# Mutating a minibinder against a Bacillota phosphoesterase

The target is a phosphoesterase from Bacillota.

Target sequence: MKLIVMSDTHGQTNEIINIINDINDADLVIHLGDYAKDAKKISEHIKQDIVYVKGNCDFRGKNTNEDEILHIQGKKIFLTHGHKYGIKYSLNGIYYKAKEINADIVLFGHSHVPLGVVHDDILFFNPGSPTIPRGMSKKSYGIIEINKKIDFKHQIIG

Starting minibinder: SRREIRQRVIDAEELRRLARERGVSVKELIRELFAEAARNGMEAQPILQGERADPVVVLSEVVPVPQ

Predicted starting complex, target first:
Amino acid sequence: MKLIVMSDTHGQTNEIINIINDINDADLVIHLGDYAKDAKKISEHIKQDIVYVKGNCDFRGKNTNEDEILHIQGKKIFLTHGHKYGIKYSLNGIYYKAKEINADIVLFGHSHVPLGVVHDDILFFNPGSPTIPRGMSKKSYGIIEINKKIDFKHQIIG
Amino acid sequence: SRREIRQRVIDAEELRRLARERGVSVKELIRELFAEAARNGMEAQPILQGERADPVVVLSEVVPVPQ
Repeated sequence: MKLIVMSDTHGQTNEIINIINDINDADLVIHLGDYAKDAKKISEHIKQDIVYVKGNCDFRGKNTNEDEILHIQGKKIFLTHGHKYGIKYSLNGIYYKAKEINADIVLFGHSHVPLGVVHDDILFFNPGSPTIPRGMSKKSYGIIEINKKIDFKHQIIG
Repeated sequence: SRREIRQRVIDAEELRRLARERGVSVKELIRELFAEAARNGMEAQPILQGERADPVVVLSEVVPVPQ
């Protein structure tokens, strides 16, 4: 099962929509917030289903989920924007949350910096930002393939 | 894509060993690693630190992918 993972699009959706459609064979799109409304706009222009969560810049209104749990191919996936766990300082908060719920994968955003590492048998994956990367990073998104094992990579844009 | 992100985990045991080799605290070592990463166009991220967690740092770089 092939996932396209993105976060922190901040109102710019045209390029990532084209990328999703060019890939063509993804099964699910995941948007980790900032902005949740970007996920809605993306959903109108792609064939795949999209799952999304609220980011720190998403205004309160209706009760949109800040965190989500998915079950895919026997793997438990925790989705969070990450801002409420202080992920800009460390991953301690999401690490302990992942252990608490027995997650196999944690998907998070907020920092605009890509990360993809396995620690303690948990994949911690941040797709970065396809539009406004931070630090030394480039525009990016993620591809995760879940079968008997988990394969993950970042794709650099431009 | 013709580029990928390569990531290396430096766990607590390696951080302590490197700090000992350099004659600095682990906190000072992490600061040095961040500065070295920036000079080399790499990203450094602390994934565990402080309190009761043993520190873990990740270094990331963009590398070309051979045909």

All structures and binding outcomes here come from computation, not from experiment.

## The first strand and the flanks of the second

In round 1, the R3E variant is predicted to perform better against the target than the starting design. Arg3, on the binder's first strand, rests against target Ile156 and hydrogen-bonds to the backbone of Gly158. Glu3 trades these contacts for a salt bridge with target Lys138, while binder Ser1 takes up Ile156 and binder Gln7 adds a hydrogen bond to the target backbone at Pro114. Removing a positive charge near Lys138 plausibly contributes to the gain. R3E is carried forward as the running best.

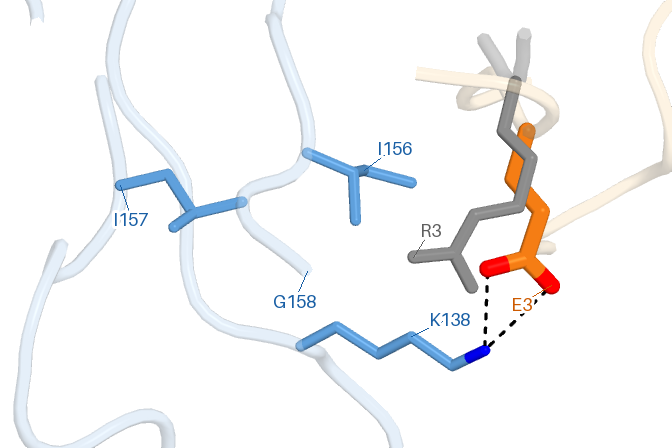
R3E beside target Lys138, Ile156 and Gly158, with the old side chain in gray, the new one in orange and target residues in blue. These views use one predicted model apiece and draw its polar contacts as dashes; the text counts only contacts that most of the models share.

Round 2 modifies the binder through Q49D, and its predicted affinity falls. Gln49, in the loop after the second strand, lies against target Ser90 and hydrogen-bonds to the backbone of Tyr89. Asp49 keeps the Ser90 contact and adds a hydrogen bond to target Asn92, but loses Tyr89. Aspartate is shorter and has no side-chain amide to donate a hydrogen bond, which may explain the poor exchange. Gln49 stays.

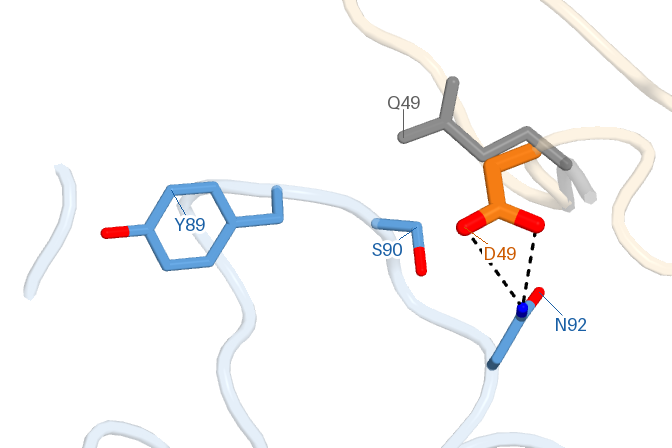
Q49D with target Tyr89, Ser90 and Asn92.

If G41Y goes ahead in round 3, the running best is expected to remain by far the better binder. Gly41, in the loop before the second strand, only grazes target Met136, and the tyrosine variant cannot be placed reliably on the target. The loop may need a backbone shape that glycine adopts easily, or it may lack room for a ring.

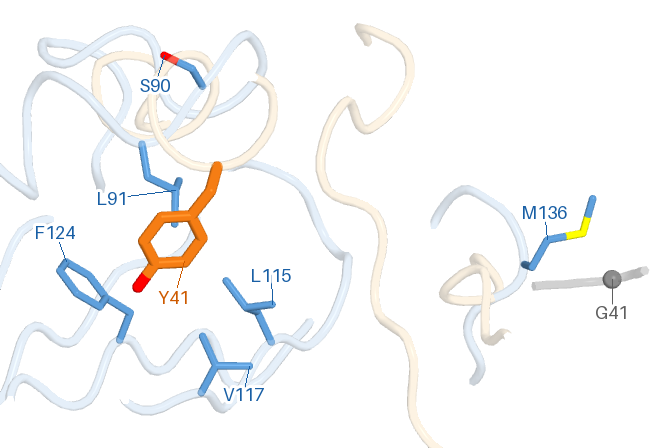
G41Y superimposed on the earlier design's pose, with target Leu91, Leu115, Val117 and Met136.

With E43Q in round 4, modelled binding stays about where it was. On the second strand, both Glu43 and Gln43 touch target Val113 and hydrogen-bond to the backbone of Met136. A contact with target Gly135 and the hydrogen bond from binder Ser1 disappear at little apparent cost. The negative charge therefore seems dispensable here, but the running best keeps Glu43.

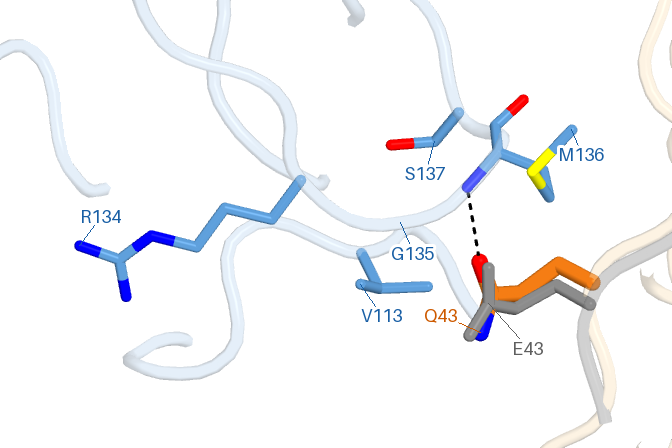
E43Q with target Val113, Gly135 and Met136.

## Along the first and second strands

In round 5, the Q7H/E43D/A53V change seems to help predicted binding. His7 gives up the hydrogen bond from Gln7 to target Pro114, keeps its hold on Leu115 and Gly116, and reaches Val117 and His154, hydrogen-bonding to the latter. Asp43 retains the glutamate's contacts, now also lying against target Met136 and hydrogen-bonding to the backbone of Ser137. Binder loop residue 53 only skims target Asn92 and Tyr96, whether alanine or valine.

Histidine offers both a flat packing surface and polar nitrogens, and the shorter aspartate may fit the target loop more closely. The mutations arrive together, however, so none can be given the credit. All three enter the running best.

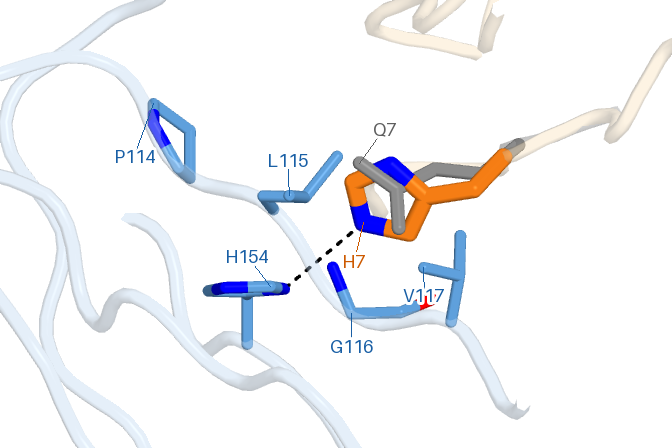
Q7H with target Pro114, Leu115, Gly116, Val117 and His154.

Against the target, the L48F variant of round 6 is predicted to perform far worse than the running best. Leu48, on the second strand, sits against target helix residues Asn92 and Tyr95. Phe48 keeps Tyr95 but leaves Asn92 for Leu91, His119 and Phe124. Its binder neighbors rearrange: Gln45 swaps target Val113 for Leu115, Ile47 loses Leu115, and Gln49 loses Ser90. The ring appears to find new partners at the expense of the strand's overall fit, and Leu48 is retained.

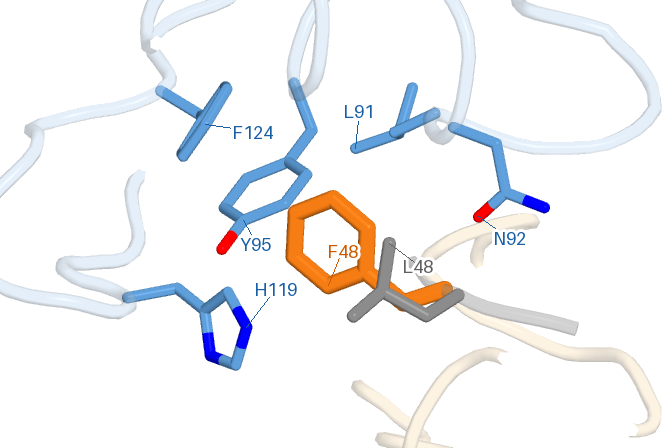
L48F among target Leu91, Asn92, Tyr95, His119 and Phe124.

Round 7 alters the binder through I5V/P46D/I47M, and its computed affinity drops sharply, with no dependable bound structure. In the running best, Ile5 on the first strand nestles against target Pro114, His154 and Ile156. On the second strand, Pro46 makes only slight contact, while Ile47 pairs its backbone with target Leu91 and touches Leu115. Trimming a hydrophobic side chain, replacing a rigid proline with a charge, or introducing a flexible methionine could each be responsible. None is kept.

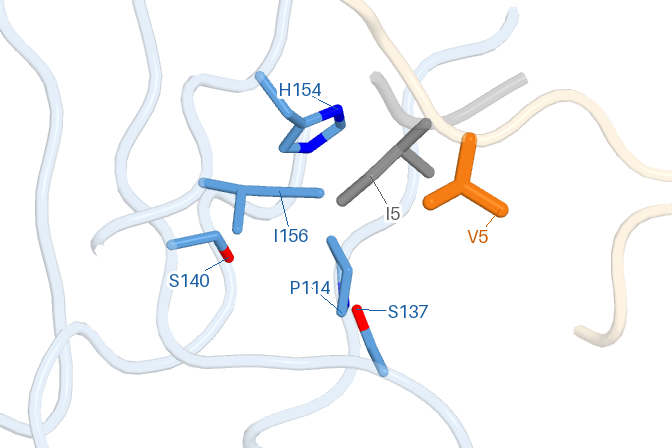
I5V superimposed on the earlier design's pose, with target Pro114, His154 and Ile156.

## Around the target loop from Gly135 to Lys138

If G41I is made in round 8, the running best is predicted to bind much better than the variant. The light touch of Gly41 on target Met136 gives way to a complex that cannot be modelled with confidence. Aromatic and branched aliphatic replacements thus fare alike, suggesting that glycine matters for its small size or backbone freedom more than for any contact.

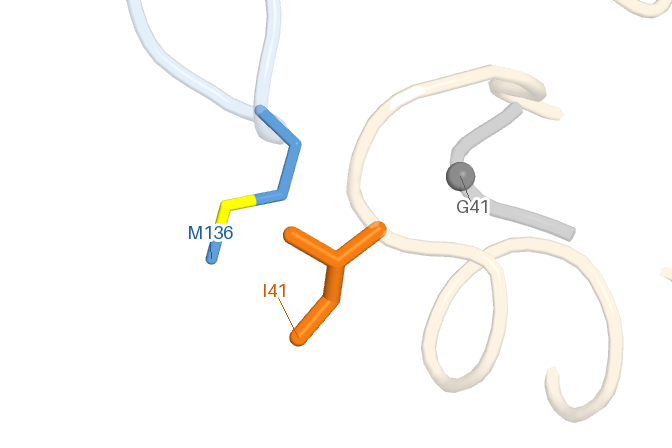
G41I next to target Met136.

When it comes to E3W in round 9, predicted binding is essentially unchanged. Trp3 replaces the salt bridge to target Lys138 with packing against Lys138 and Ile156, while binder Val62 shifts from Ile156 to Ser137 and Lys138. The salt bridge is evidently replaceable. Both glutamate and tryptophan avoid setting arginine's positive charge beside a lysine, which may be what counts. Glu3 remains in the running best.

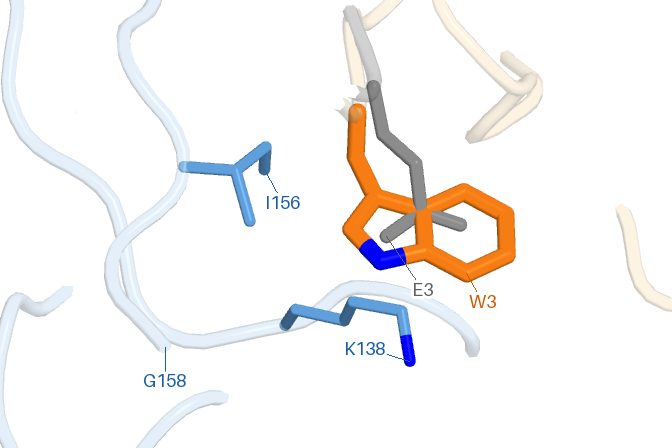
E3W with target Lys138, Ile156 and Gly158.

In round 10, the E3Q/I5T/D43V change seems to hurt modelled binding badly. Gln3 touches target Ile156 but has no salt bridge to Lys138. Thr5, smaller and more polar than isoleucine, loses target His154 and hardly reaches Pro114 or Ile156. Val43 still meets target Val113 and Met136, but the hydrogen bonds to that loop's backbone are gone. Polar and hydrophobic contacts weaken together, so the loss cannot be assigned to one mutation, and the set is dropped.

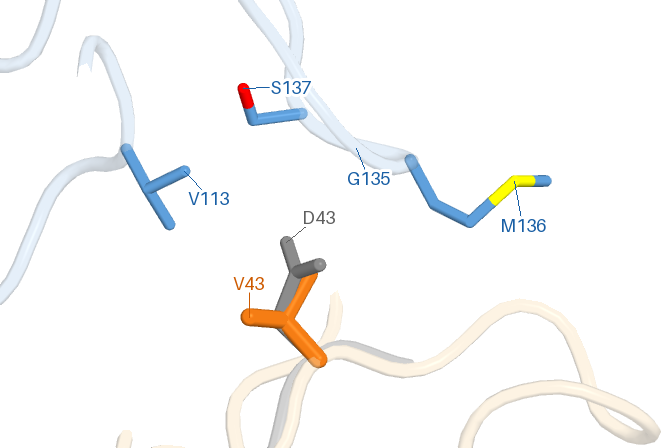
D43V with target Val113, Gly135, Met136 and Ser137.

## The hydrophobic surface at target Leu115 and Val117

The V58Y variant of round 11 is predicted to perform much worse against the target than the running best. Val58, on the binder's third strand, covers target Leu115 and Val117. With tyrosine there, no trustworthy binding arrangement emerges. A large ring with a polar tip probably does not fit the space that valine fills.

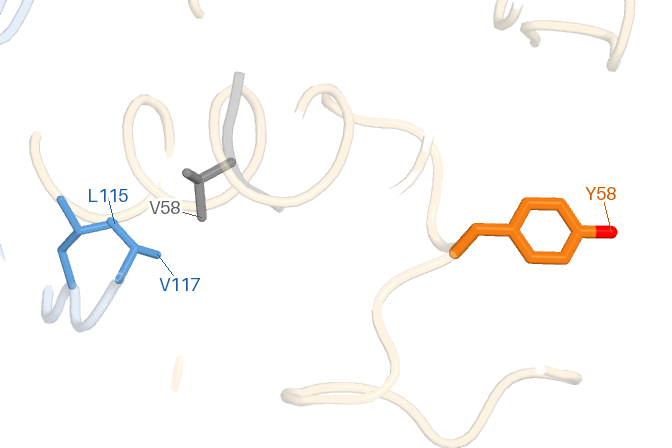
V58Y superimposed on the earlier design's pose, with target Leu115 and Val117.

Round 12 modifies the same position through V58I, and predicted affinity falls steeply. Ile58 still contacts target Leu115 and Val117, so its own partners do not explain the result. Elsewhere, binder His7 loses both its packing and its hydrogen bond with target His154, and Gln45 moves from target Val113 to Leu115. Taken with the tyrosine result, this suggests a site so snug that even one added carbon disturbs the surrounding interface. Val58 stays.

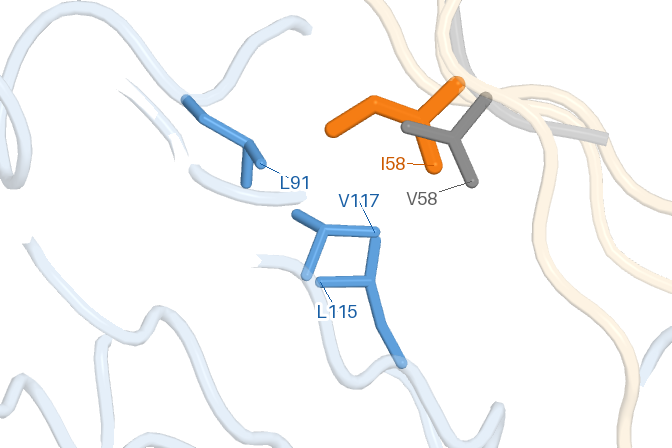
V58I with target Leu91, Leu115 and Val117.

## The strand and loop facing target Leu91

If D43F/I47T/Q49N goes ahead in round 13, the running best is expected to be the better binder by a wide margin. Phe43 lies against target Val113, Pro114 and Ser137 without the aspartate's hydrogen bonds. Thr47 preserves the backbone pairing with target Leu91 but no longer packs against Leu91 or Leu115. Asn49 loses target Tyr89 and Ser90, keeping only the bond from its own backbone to Asn92. The binder also shifts on the target, perhaps because the second strand loosens at both ends, and these mutations are discarded.

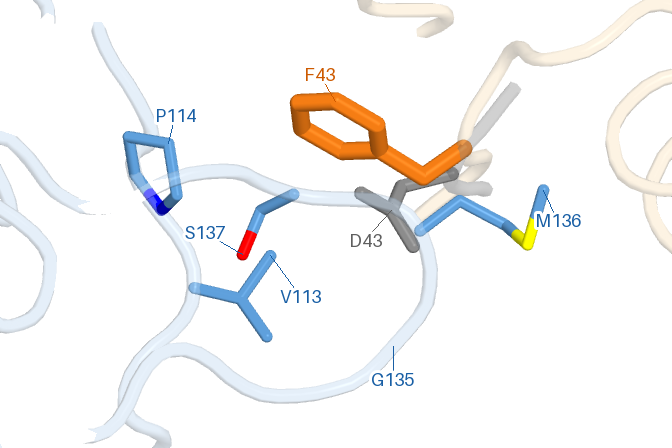
D43F with target Val113, Pro114, Met136 and Ser137.

With I47V in round 14, computed binding gets better. Val47 keeps both the backbone pairing and the packing with target Leu91, but gives up Leu115, which binder Gln45 now contacts. Binder Val62 gains target Lys138, while His7 loses target Val117. Valine is hydrophobic and well suited to a strand, like isoleucine, and its smaller size may let neighboring residues settle more comfortably. I47V joins the running best.

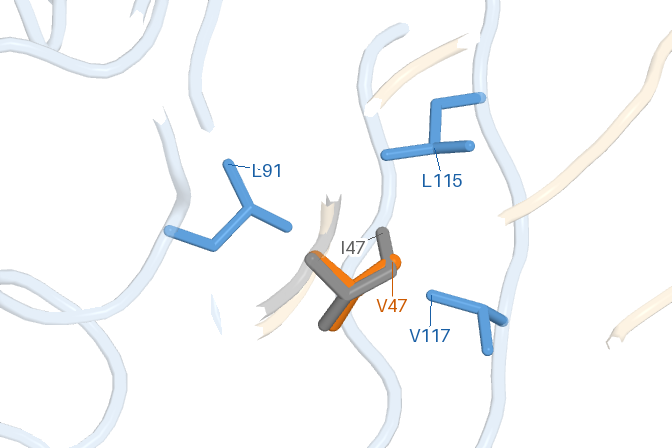
I47V with target Leu91, Leu115 and Val117.

In round 15, the H7Q/M42V/L48D change seems to do severe harm to predicted binding, and the variant's position on the target is uncertain. It removes the histidine that engages target His154, alters a loop methionine that only brushes target Met136, and puts a charge where Leu48 meets target Asn92, Tyr95 and His119. Burying aspartate in place of leucine is a likely cost, though it is not tested alone. The running best is unchanged.

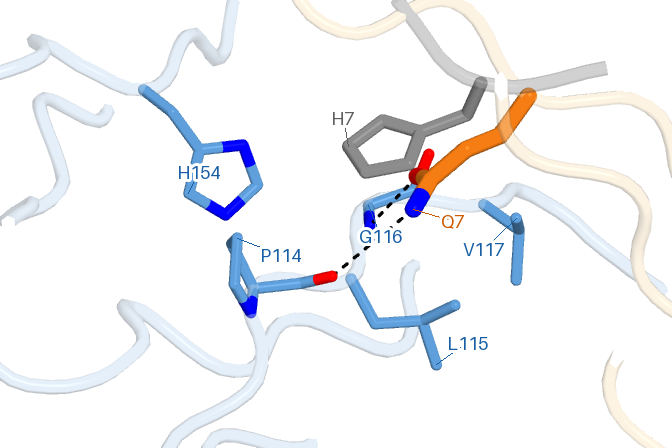
H7Q with target Leu115, Gly116 and His154.

Against the target, the Q49L variant of round 16 is predicted to perform far worse than the running best. Leu49 leaves the glutamine's partners, target Tyr89, Ser90 and Asn92, for Leu91, His119 and Phe124. Binder Leu48 now touches Ser90, Gly50 takes over the backbone bond to Asn92, and Val47 loses its backbone pairing with Leu91. This pattern suggests that the new leucine seeks a more hydrophobic site and pulls the strand out of register. Gln49 is retained.

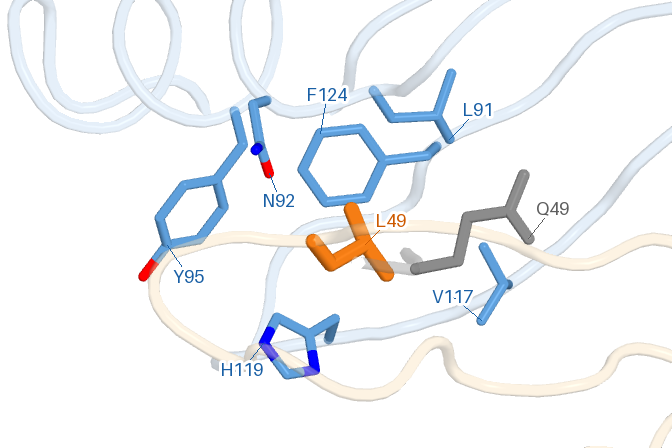
Q49L, with the old binder superimposed on the new pose, near target Leu91, Asn92, His119 and Phe124.

## The whole interface

The best design overall comes from round 14. It carries R3E/Q7H/E43D/I47V/A53V and is predicted to bind far better than the starting minibinder, with a confidently modelled interface.

Final sequence: SREEIRHRVIDAEELRRLARERGVSVKELIRELFAEAARNGMDAQPVLQGERVDPVVVLSEVVPVPQ

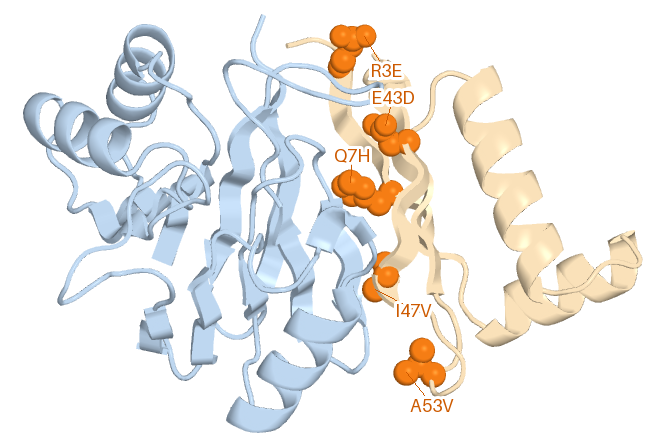
The final complex, with the target in pale blue, the binder in pale orange and side chains that differ from the start as orange spheres.

The predictions favor compact hydrophobic side chains at the center of the interface. Binder Val47 lies against target Leu91 with their backbones paired, Leu48 meets the target helix at Asn92 and Tyr95, and Val58 covers target Leu115 and Val117. Binder Ile5 fills the space by target Pro114, His154 and Ile156, although its replacements are tested only in combination.

Around this center, they favor polar groups that reach specific partners. Binder Gln49 bonds to the target backbone at Tyr89, and position 43 suits a hydrogen-bonding side chain facing the backbone of target Met136. Asp43 is supported as part of a set with His7, which engages target His154, and the peripheral Val53. Beside target Lys138, binder position 3 does better with glutamate than with arginine and accepts tryptophan about equally well.

The predictions argue against replacing Gly41 with a bulky residue, enlarging Val58, putting phenylalanine at position 48, or exchanging Gln49 for aspartate or leucine. On this target, they favor side chains that preserve the seating of the binder's strands over those that gain contacts by displacing their neighbors.